User: An arginine sits near a tyrosine and a phenylalanine on one helix of my target, a Micrococcaceae protein containing a 2-dehydropantoate 2-reductase N-terminal domain.

The target is: MRILIAGAGATGGYFGARLIQAGRNVTFLVRPRLAEQLRDGLRLNGPGGKETVPVATVTTKDLKGTYDLVVVAVKAGALPTVIDQIAPALGEETMILPFLNGMAHLTALTNRFRAAQVLGGS

The starting minibinder, 66 residues long, is: MIVLAAEFPEKKKGKVYEVLLELGKDVKKQDPEIKRVVVKYKKDENGDPRFVLFILTEEDEKELES

This is the structural model for those sequences.
């Protein structure tokens, strides 16, 4: 399964880096400046402190071939623009997974569904 | 807390659920701070169906229980 992650911010970077550590085939779609910064790996916080995870990157110009899963780690308002940028990576069977944005959005969903048992049914 | 919402055609409903659950379990195996992985079926603000992957730390669960 080939996984493309559009964005390498805090959430997208964490998610992608953990999948890489689990042996998944992950590539980050990033701008050229960030690709240069990521040549030494992606830094994230782990149980023993900071970790550096080797990552594969691609820029929009060099994006080739389709992916099975595309994770969109950008704000929902930017989604139509990002879909245009990732169009070369989309095949007939490609799944697109946008993150739900922001701690306020996540908090509102969690609070709404705590009484409706998002976790409490557990 | 990590939350992802997947769009899907009806014929792929079971596959999307399984893929999300497997990805969440992969993350949990790599991070001992992750206590729970849950996939729920939800409708978004527009009424469109989504599977939602929740990846939760122990601290996330304490906040939700309080």
């Amino acid at each position: 399964m080939r996984i493309l992650i559009a964005g390498a911010g805090a959430t997208g970077g964490y998610f992608g880096a953990r999948l890489i550590q689990a042996g998944r085939n992950v590539t980050f779609l990033v701008r050229p400046r960030l690709a240069e910064q990521l040549r030494d790996g992606l830094r994230l916080n782990g149980p023993g402190g900071k970790e550096t995870v080797p990552v594969a990157t691609v820029t929009t110009k060099d994006l080739k071939g389709t992916y099975d899963l595309v994770v969109v780690a950008v704000k929902a308002g930017a989604l139509p623009t990002v879909i245009d940028q990732i169009a070369p990576a989309l095949g007939e069977e490609t799944m697109i997974l946008p993150f739900l944005n922001g701690m306020a959005h996540l908090t509102a969903l969690t609070n709404r569904f705590r009484a409706a048992q998002v976790l409490g049914g557990s | 807390m990590i939350v992802l919402a997947a769009e899907f055609p009806e014929k792929k409903k079971g596959k999307v659920y399984e893929v999300l659950l497997e990805l969440g379990k992969d993350v949990k195996k790599q991070d001992p701070e992750i206590k729970r992985v849950v996939v729920k079926y939800k409708k978004d603000e527009n009424g469109d169906p989504r599977f939602v992957l929740f990846i939760l730390t122990e601290e996330d669960e304490k906040e939700l229980e309080s």

How do they meet?

Expert: Every structure and outcome here is computed, not measured. That arginine, target Arg18, forms a salt bridge with binder Asp31. The binder's first helix covers target Phe15 and Leu19, while its first strand makes backbone hydrogen bonds to target Pro98 and Leu100. Below, substituted residues are always the binder's, and the residues they touch are the target's.

User: What do V3Q, E7Y, V19T and Q30M do together?

Expert: Val3 lies against Leu100, Glu7 grazes Ile96, Val19 contacts Met95, and Gln30 meets Arg18, Gln21 and Ala22. Predicted binding is improved, making this the best design so far. The binder shifts and Tyr7 reaches Thr110, while Gln3 keeps the backbone bond. Added packing may help, though no single substitution can be credited.

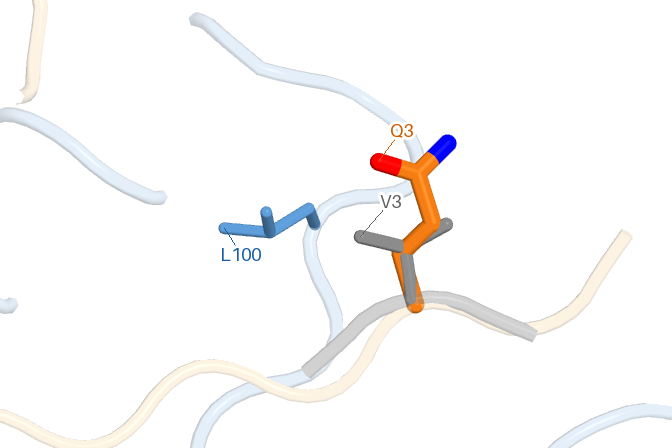
V3Q beside target Leu100, with the old binder overlaid on the new pose: old side chain gray, new orange, target residues blue. These views use one predicted model apiece and draw its polar contacts as dashes; the text goes by what most predictions agree on, which may be fewer bonds.

User: Building on that, what about L20F, V27I, K29R and P32E?

Expert: Leu20 rests on Leu97, Val27 on Tyr14, Phe15 and Arg18, and Pro32 on Pro47; Lys29 brushes Ala22. Predicted binding is greatly reduced. Ile27 adds Leu19, but Glu32 leaves Pro47, and binder Tyr7 loses Thr110. The larger side chains may unsettle the fit.

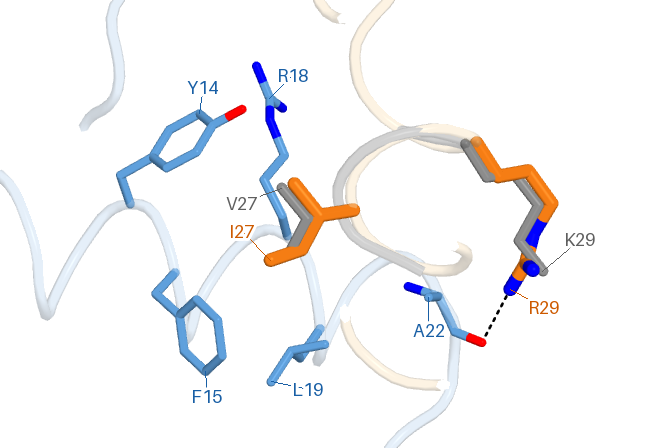
V27I and K29R with target Tyr14, Phe15, Arg18, Leu19 and Ala22.

User: And Q3I, Y7R, D31Y and E45Y?

Expert: Gln3 pairs with Leu100, Tyr7 contacts Thr110, Asp31 bonds to Tyr14 and Arg18, and Glu45 skims Thr107. This mutant's predicted binding is sharply reduced, with no reliable placement. Losing the charge that complements Arg18 is one plausible cause.

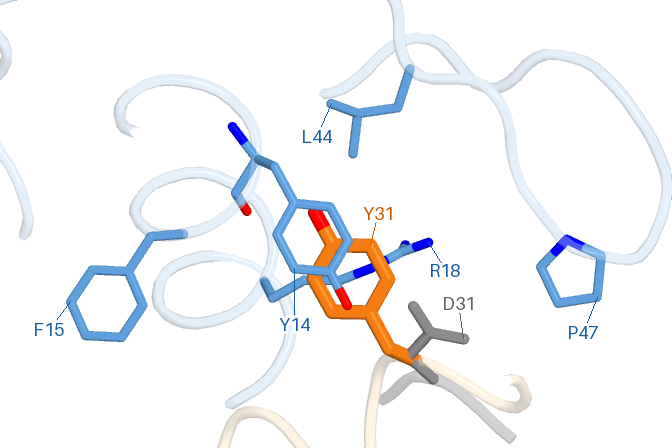
D31Y overlaid on the earlier pose, near target Tyr14, Arg18 and Pro47.

User: How about A6Q, F8M, E33H and D44Q?

Expert: Ala6 grazes Ile96 and Leu97, Phe8 Leu119, and Glu33 Pro47; Asp44 has no lasting partner. Predicted binding is reduced. His33 settles on Pro47, but the binder moves and its Gln3 loses the backbone bond to Leu100, suggesting weakened strand pairing.

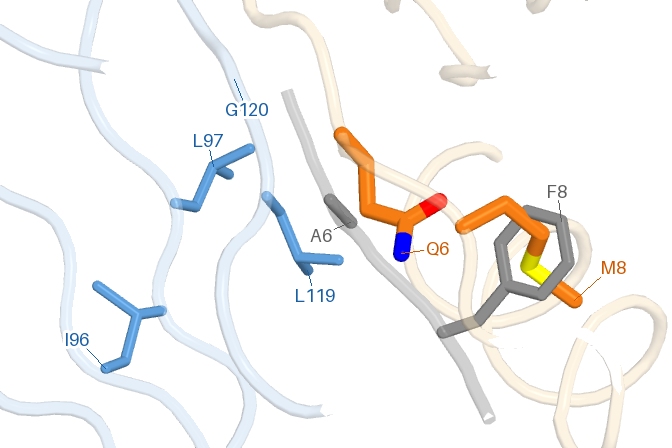
A6Q and F8M with target Ile96, Leu97, Leu119 and Gly120.

User: What happens with A5I, K15E, E22G and R50Y?

Expert: Ala5 bonds to Pro98 and, like Arg50, touches Leu100. Lys15 lies on Met95, and Glu22 just reaches Arg24. The mutant has improved predicted binding and becomes the best design so far. Ile5 keeps the backbone bond and nestles against Pro98, Leu100 and Leu106, which Tyr50 also contacts. Covering this nonpolar patch probably helps.

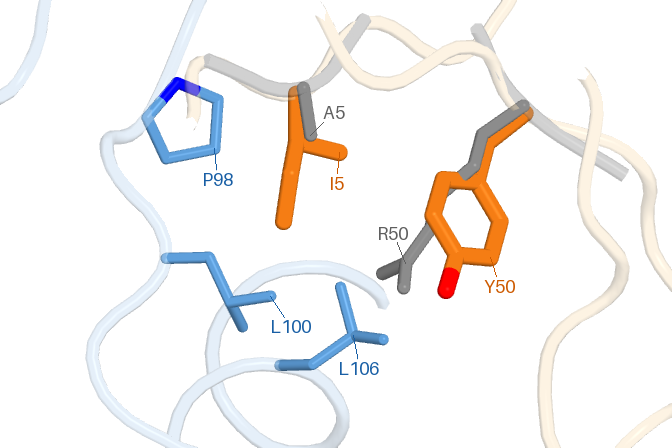
A5I and R50Y with target Pro98, Leu100 and Leu106.

User: From there, P9I, L23E and M30S?

Expert: Pro9 has no stable contact, Leu23 sits among Phe15, Leu19 and Leu69, and Met30 covers Gln21 and Ala22. Predicted binding is heavily reduced, and no dependable pose emerges. Burying a glutamate among hydrophobic residues is likely costly.

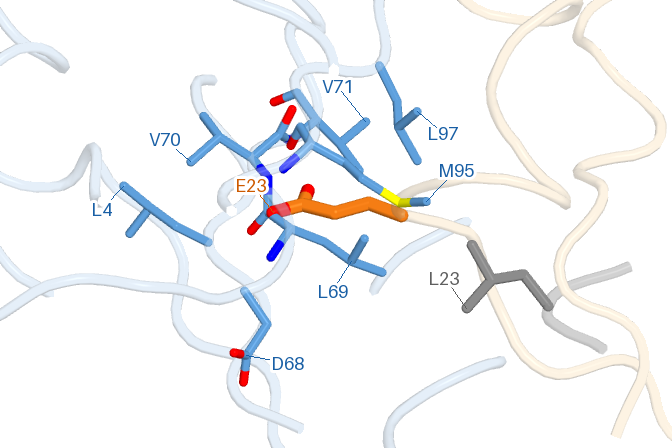
L23E overlaid on the earlier pose, near target Leu69, Val71, Met95 and Leu97.

User: What about P9T, D26N, K29F and M30D?

Expert: Pro9 is unengaged, Asp26 pairs with Arg24, Lys29 brushes Ala22, and Met30 contacts Gln21 and Ala22. The result is much reduced predicted binding, without a trustworthy pose. This mutant and the previous one both remove Pro9 and Met30, so lost loop rigidity or lost packing could be responsible.

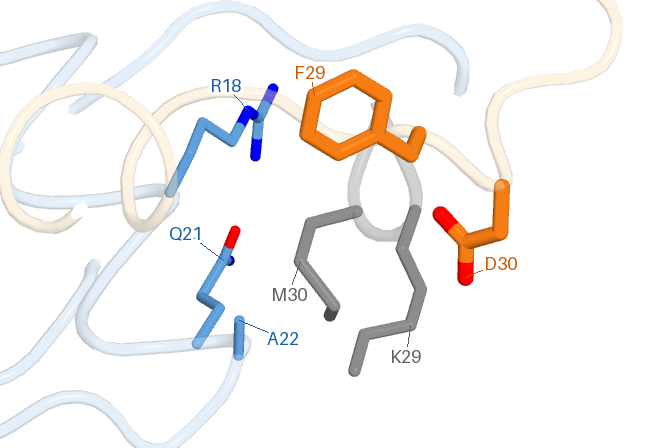
K29F and M30D overlaid on the earlier pose, with target Arg18, Gln21 and Ala22.

User: And I5Y, L20I, K29Q and D31Q?

Expert: Ile5 contacts Pro98, Leu100 and Leu106, Leu20 meets Leu97, Lys29 grazes Ala22, and Asp31 holds Tyr14 and Arg18. Predicted binding is strongly reduced, leaving the placement uncertain. Tyrosine may crowd the strand, and neutral glutamine cannot form a salt bridge.

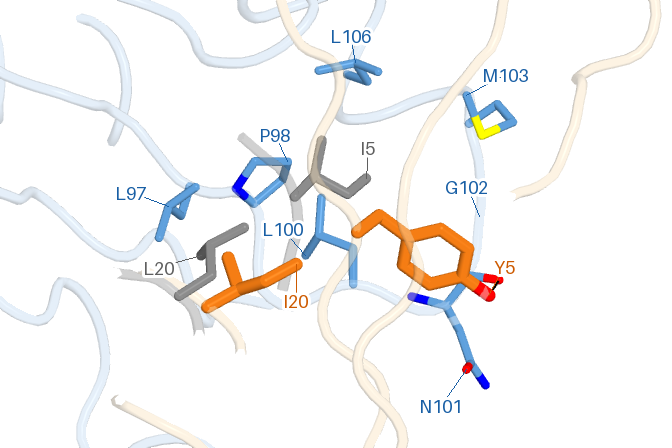
I5Y and L20I with target Leu97, Pro98, Leu100 and Leu106.

User: What do L4D, L23W and E45R do?

Expert: Leu4 lies against Phe15, Leu97 and Phe99, Leu23 against Phe15, Leu19 and Leu69, and Glu45 skims Thr107. Predicted binding is greatly reduced, with no convincing pose. The hydrophobic center probably accommodates aspartate's charge or tryptophan's bulk poorly.

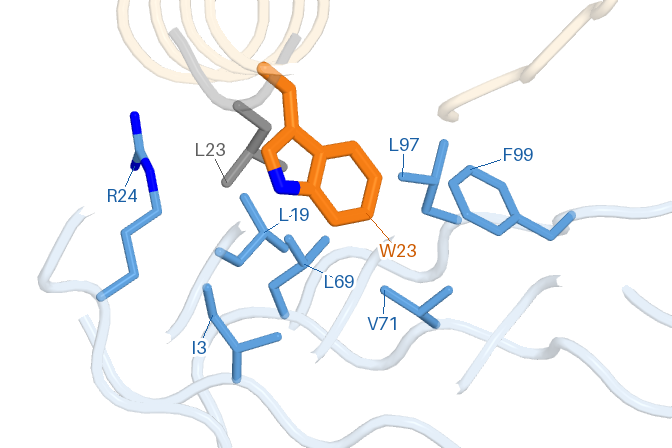
L23W among target Leu19, Leu69, Val71, Leu97 and Phe99.

User: How do I5M, A6T, L20F and E45Q fare?

Expert: Ile5 covers Pro98, Leu100 and Leu106; Leu20 contacts Leu97, which Ala6 only grazes; Glu45 brushes Thr107. Here predicted binding is reduced. Met5 and Phe20 keep the same partners, and Thr6 adds a hydrogen bond to Ile96's backbone, so the contacts don't explain the decline.

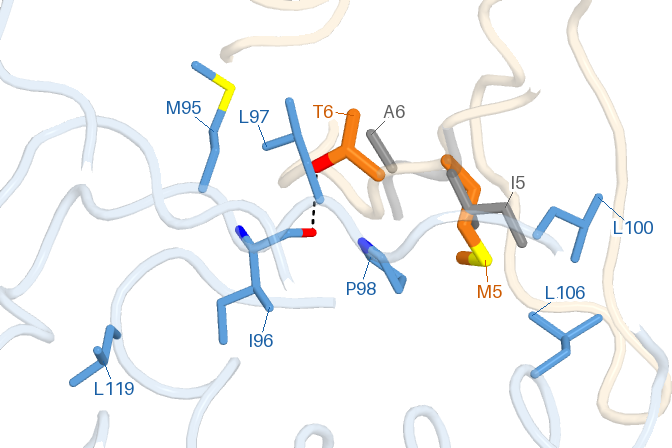
I5M and A6T with target Ile96, Leu97, Pro98, Leu100 and Leu106.

User: What about K12R, K25L and D26S?

Expert: Lys12 forms a salt bridge with Glu93, Asp26 forms one with Arg24, and Lys25 has no steady partner. Predicted binding is improved, and this is now the best design so far. Arg12 hydrogen-bonds to Glu93's backbone, while Ser26 and the backbone of binder Gly22 both bond to Arg24. A small serine may let the helix sit closer.

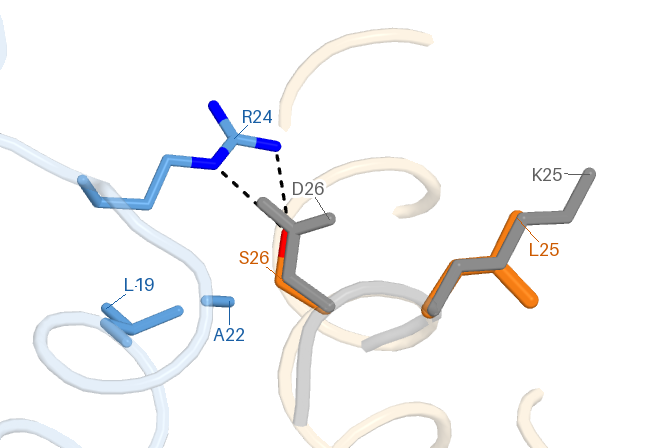
D26S and K25L with target Leu19, Ala22 and Arg24.

User: On that design, Q3L, I5W, Y7K and D31Y?

Expert: Gln3 and Ile5 pair with Leu100 and Pro98, Tyr7 touches Thr110, and Asp31 bonds to Tyr14 and Arg18. Predicted binding is severely reduced, and the pose is unresolved. An oversized ring on the strand and the missing acid are both suspects.

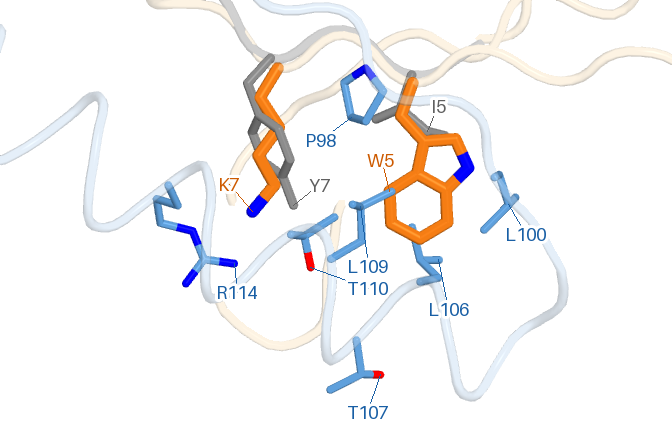
I5W and Y7K overlaid on the earlier pose, with target Pro98, Leu100, Leu106, Thr110 and Arg114.

User: And V16A, V27L, D31I and I55N?

Expert: Val16 contacts Met95, Val27 spans Tyr14, Phe15, Arg18 and Leu19, Asp31 bonds to Tyr14 and Arg18, and Ile55 touches Phe15. Much reduced predicted binding follows. Ile31 packs without those bonds, Leu27 keeps only Phe15 and Leu19, and both Asn55 and binder Leu23 leave Phe15. The hold on this target helix apparently loosens.

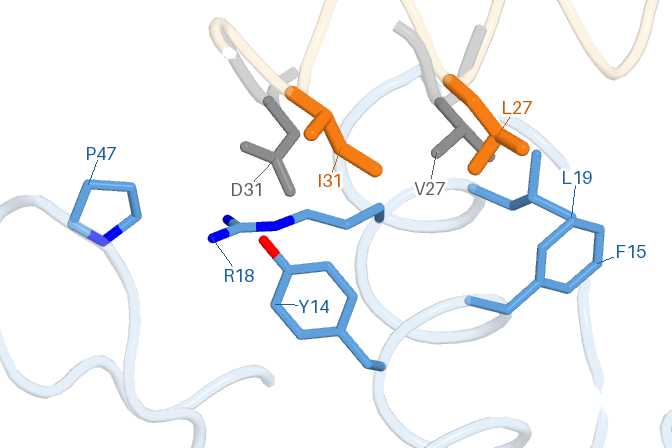
V27L and D31I with target Tyr14, Phe15, Arg18, Leu19 and Pro47.

User: What happens with Q3N, D31E, D44Q and E45R?

Expert: Gln3 lies on Leu100, Asp31 engages Tyr14 and Arg18, Asp44 now pairs with Arg114, and Glu45 skims Thr107. Predicted binding is sharply reduced. Glu31 preserves both bonds, but Asn3 retains only its backbone bond, and Gln44 trades the salt bridge for a hydrogen bond to Thr110. Those losses, or glutamate's extra length, may be responsible.

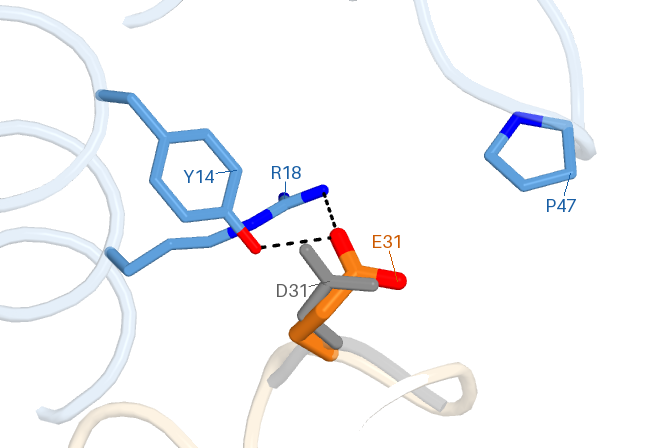
D31E with target Tyr14, Arg18 and Pro47.

User: How about I2M, M30Y, D31Q and D44Y?

Expert: Ile2 contacts Tyr14 and Phe99, Met30 covers Gln21 and Ala22, and Asp31 and Asp44 pair with Arg18 and Arg114. For this mutant, predicted binding is greatly reduced. Met2 adds Phe15, Tyr44 finds Leu106 and Thr110, and Gln31 hydrogen-bonds to Arg18 and Gln21, but Tyr30 scarcely makes contact. Binder Glu33 takes over the salt bridge to Arg18, seemingly without compensating for the losses.

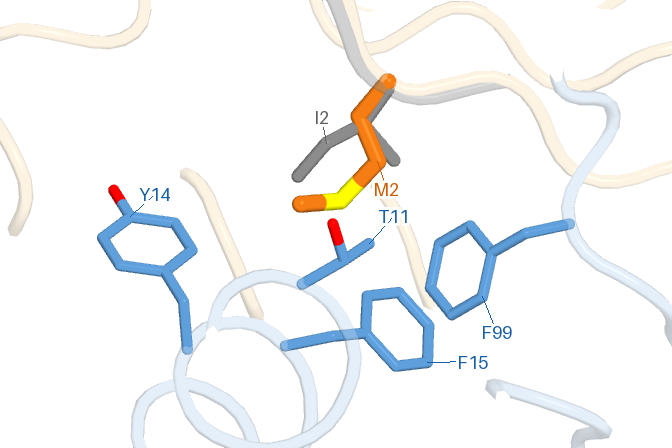
I2M with target Thr11, Tyr14, Phe15 and Phe99.

User: And I5P, E15K, S26D and D48E?

Expert: Ile5 bonds to Pro98, Glu15 touches Met95, Ser26 bonds to Arg24, and Asp48 pairs with Arg114. Predicted binding is heavily reduced. Pro5 loses the backbone bond and touches only Leu106; lacking an amide hydrogen, proline probably disrupts strand pairing. Asp26 restores its salt bridge, but Glu48 loses Arg114.

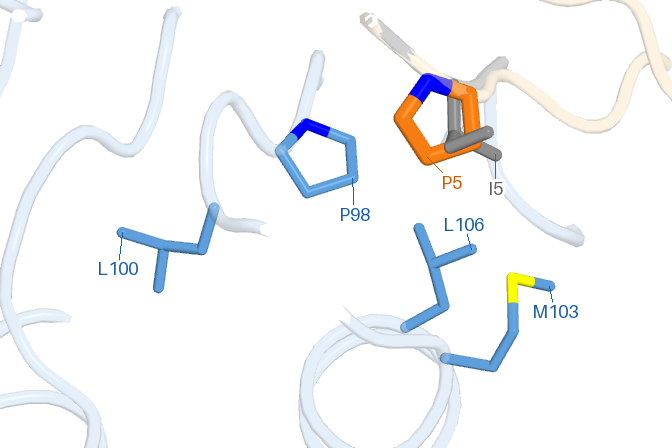
I5P with target Pro98, Leu100, Met103 and Leu106, the old binder overlaid on the new pose.

User: What do Y7E, E15L and N46D do?

Expert: Tyr7 rests on Thr110, Glu15 on Met95, and Asn46 grazes Arg114. Predicted binding is reduced, although Glu7 bonds to Thr110 and Arg114 and Leu15 keeps Met95. The contacts offer no clear explanation.

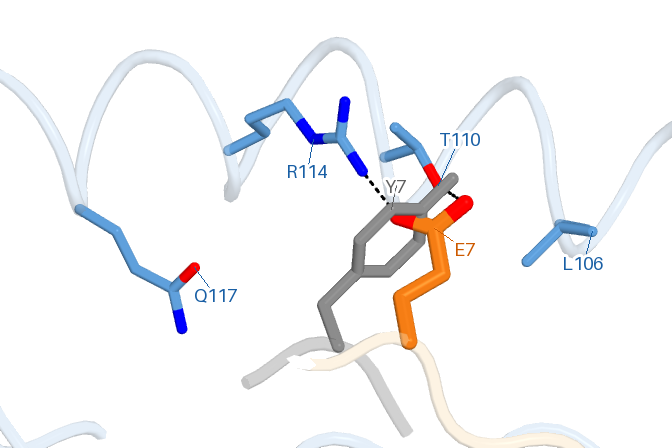
Y7E with target Leu106, Thr110, Arg114 and Gln117.

User: Which design is best overall?

Expert: The mutant that adds K12R, K25L and D26S, carrying forward V3Q, E7Y, V19T, Q30M, A5I, K15E, E22G and R50Y. Its predicted binding is greatly improved over the start, with a confidently modelled interface.

Its sequence is: MIQLIAYFPEKRKGEVYETLLGLGLSVKKMDPEIKRVVVKYKKDENGDPYFVLFILTEEDEKELES

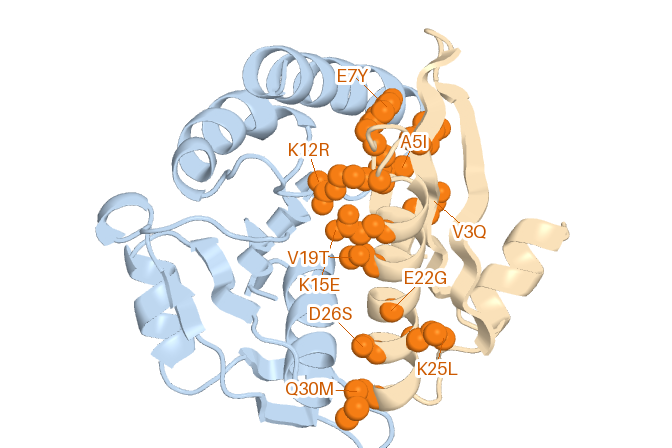
The final complex, target pale blue and binder pale orange, with side chains that differ from the start as orange spheres.

User: What does this target want from a binder?

Expert: The predictions favor a strand whose positions 3 and 5 bond to the backbone of target Leu100 and Pro98, with isoleucine at 5. They favor aliphatic binder residues Leu4, Leu20, Leu23, Val27 and Ile55 across target Phe15, Leu19, Leu69, Leu97 and Phe99.

Around that center, they favor binder Asp31 facing target Tyr14 and Arg18, Asp44 and Asp48 facing Arg114, and small Gly22 and Ser26 beside Arg24. Binder Tyr7, Met30 and Tyr50 supply packing at the edges.

They disfavor charge at 4 or 23, aromatic bulk at 5, 20 or 23, proline at 5, and every tested replacement of Asp31, even glutamate. Because substitutions always come in groups, each single-position preference remains an inference.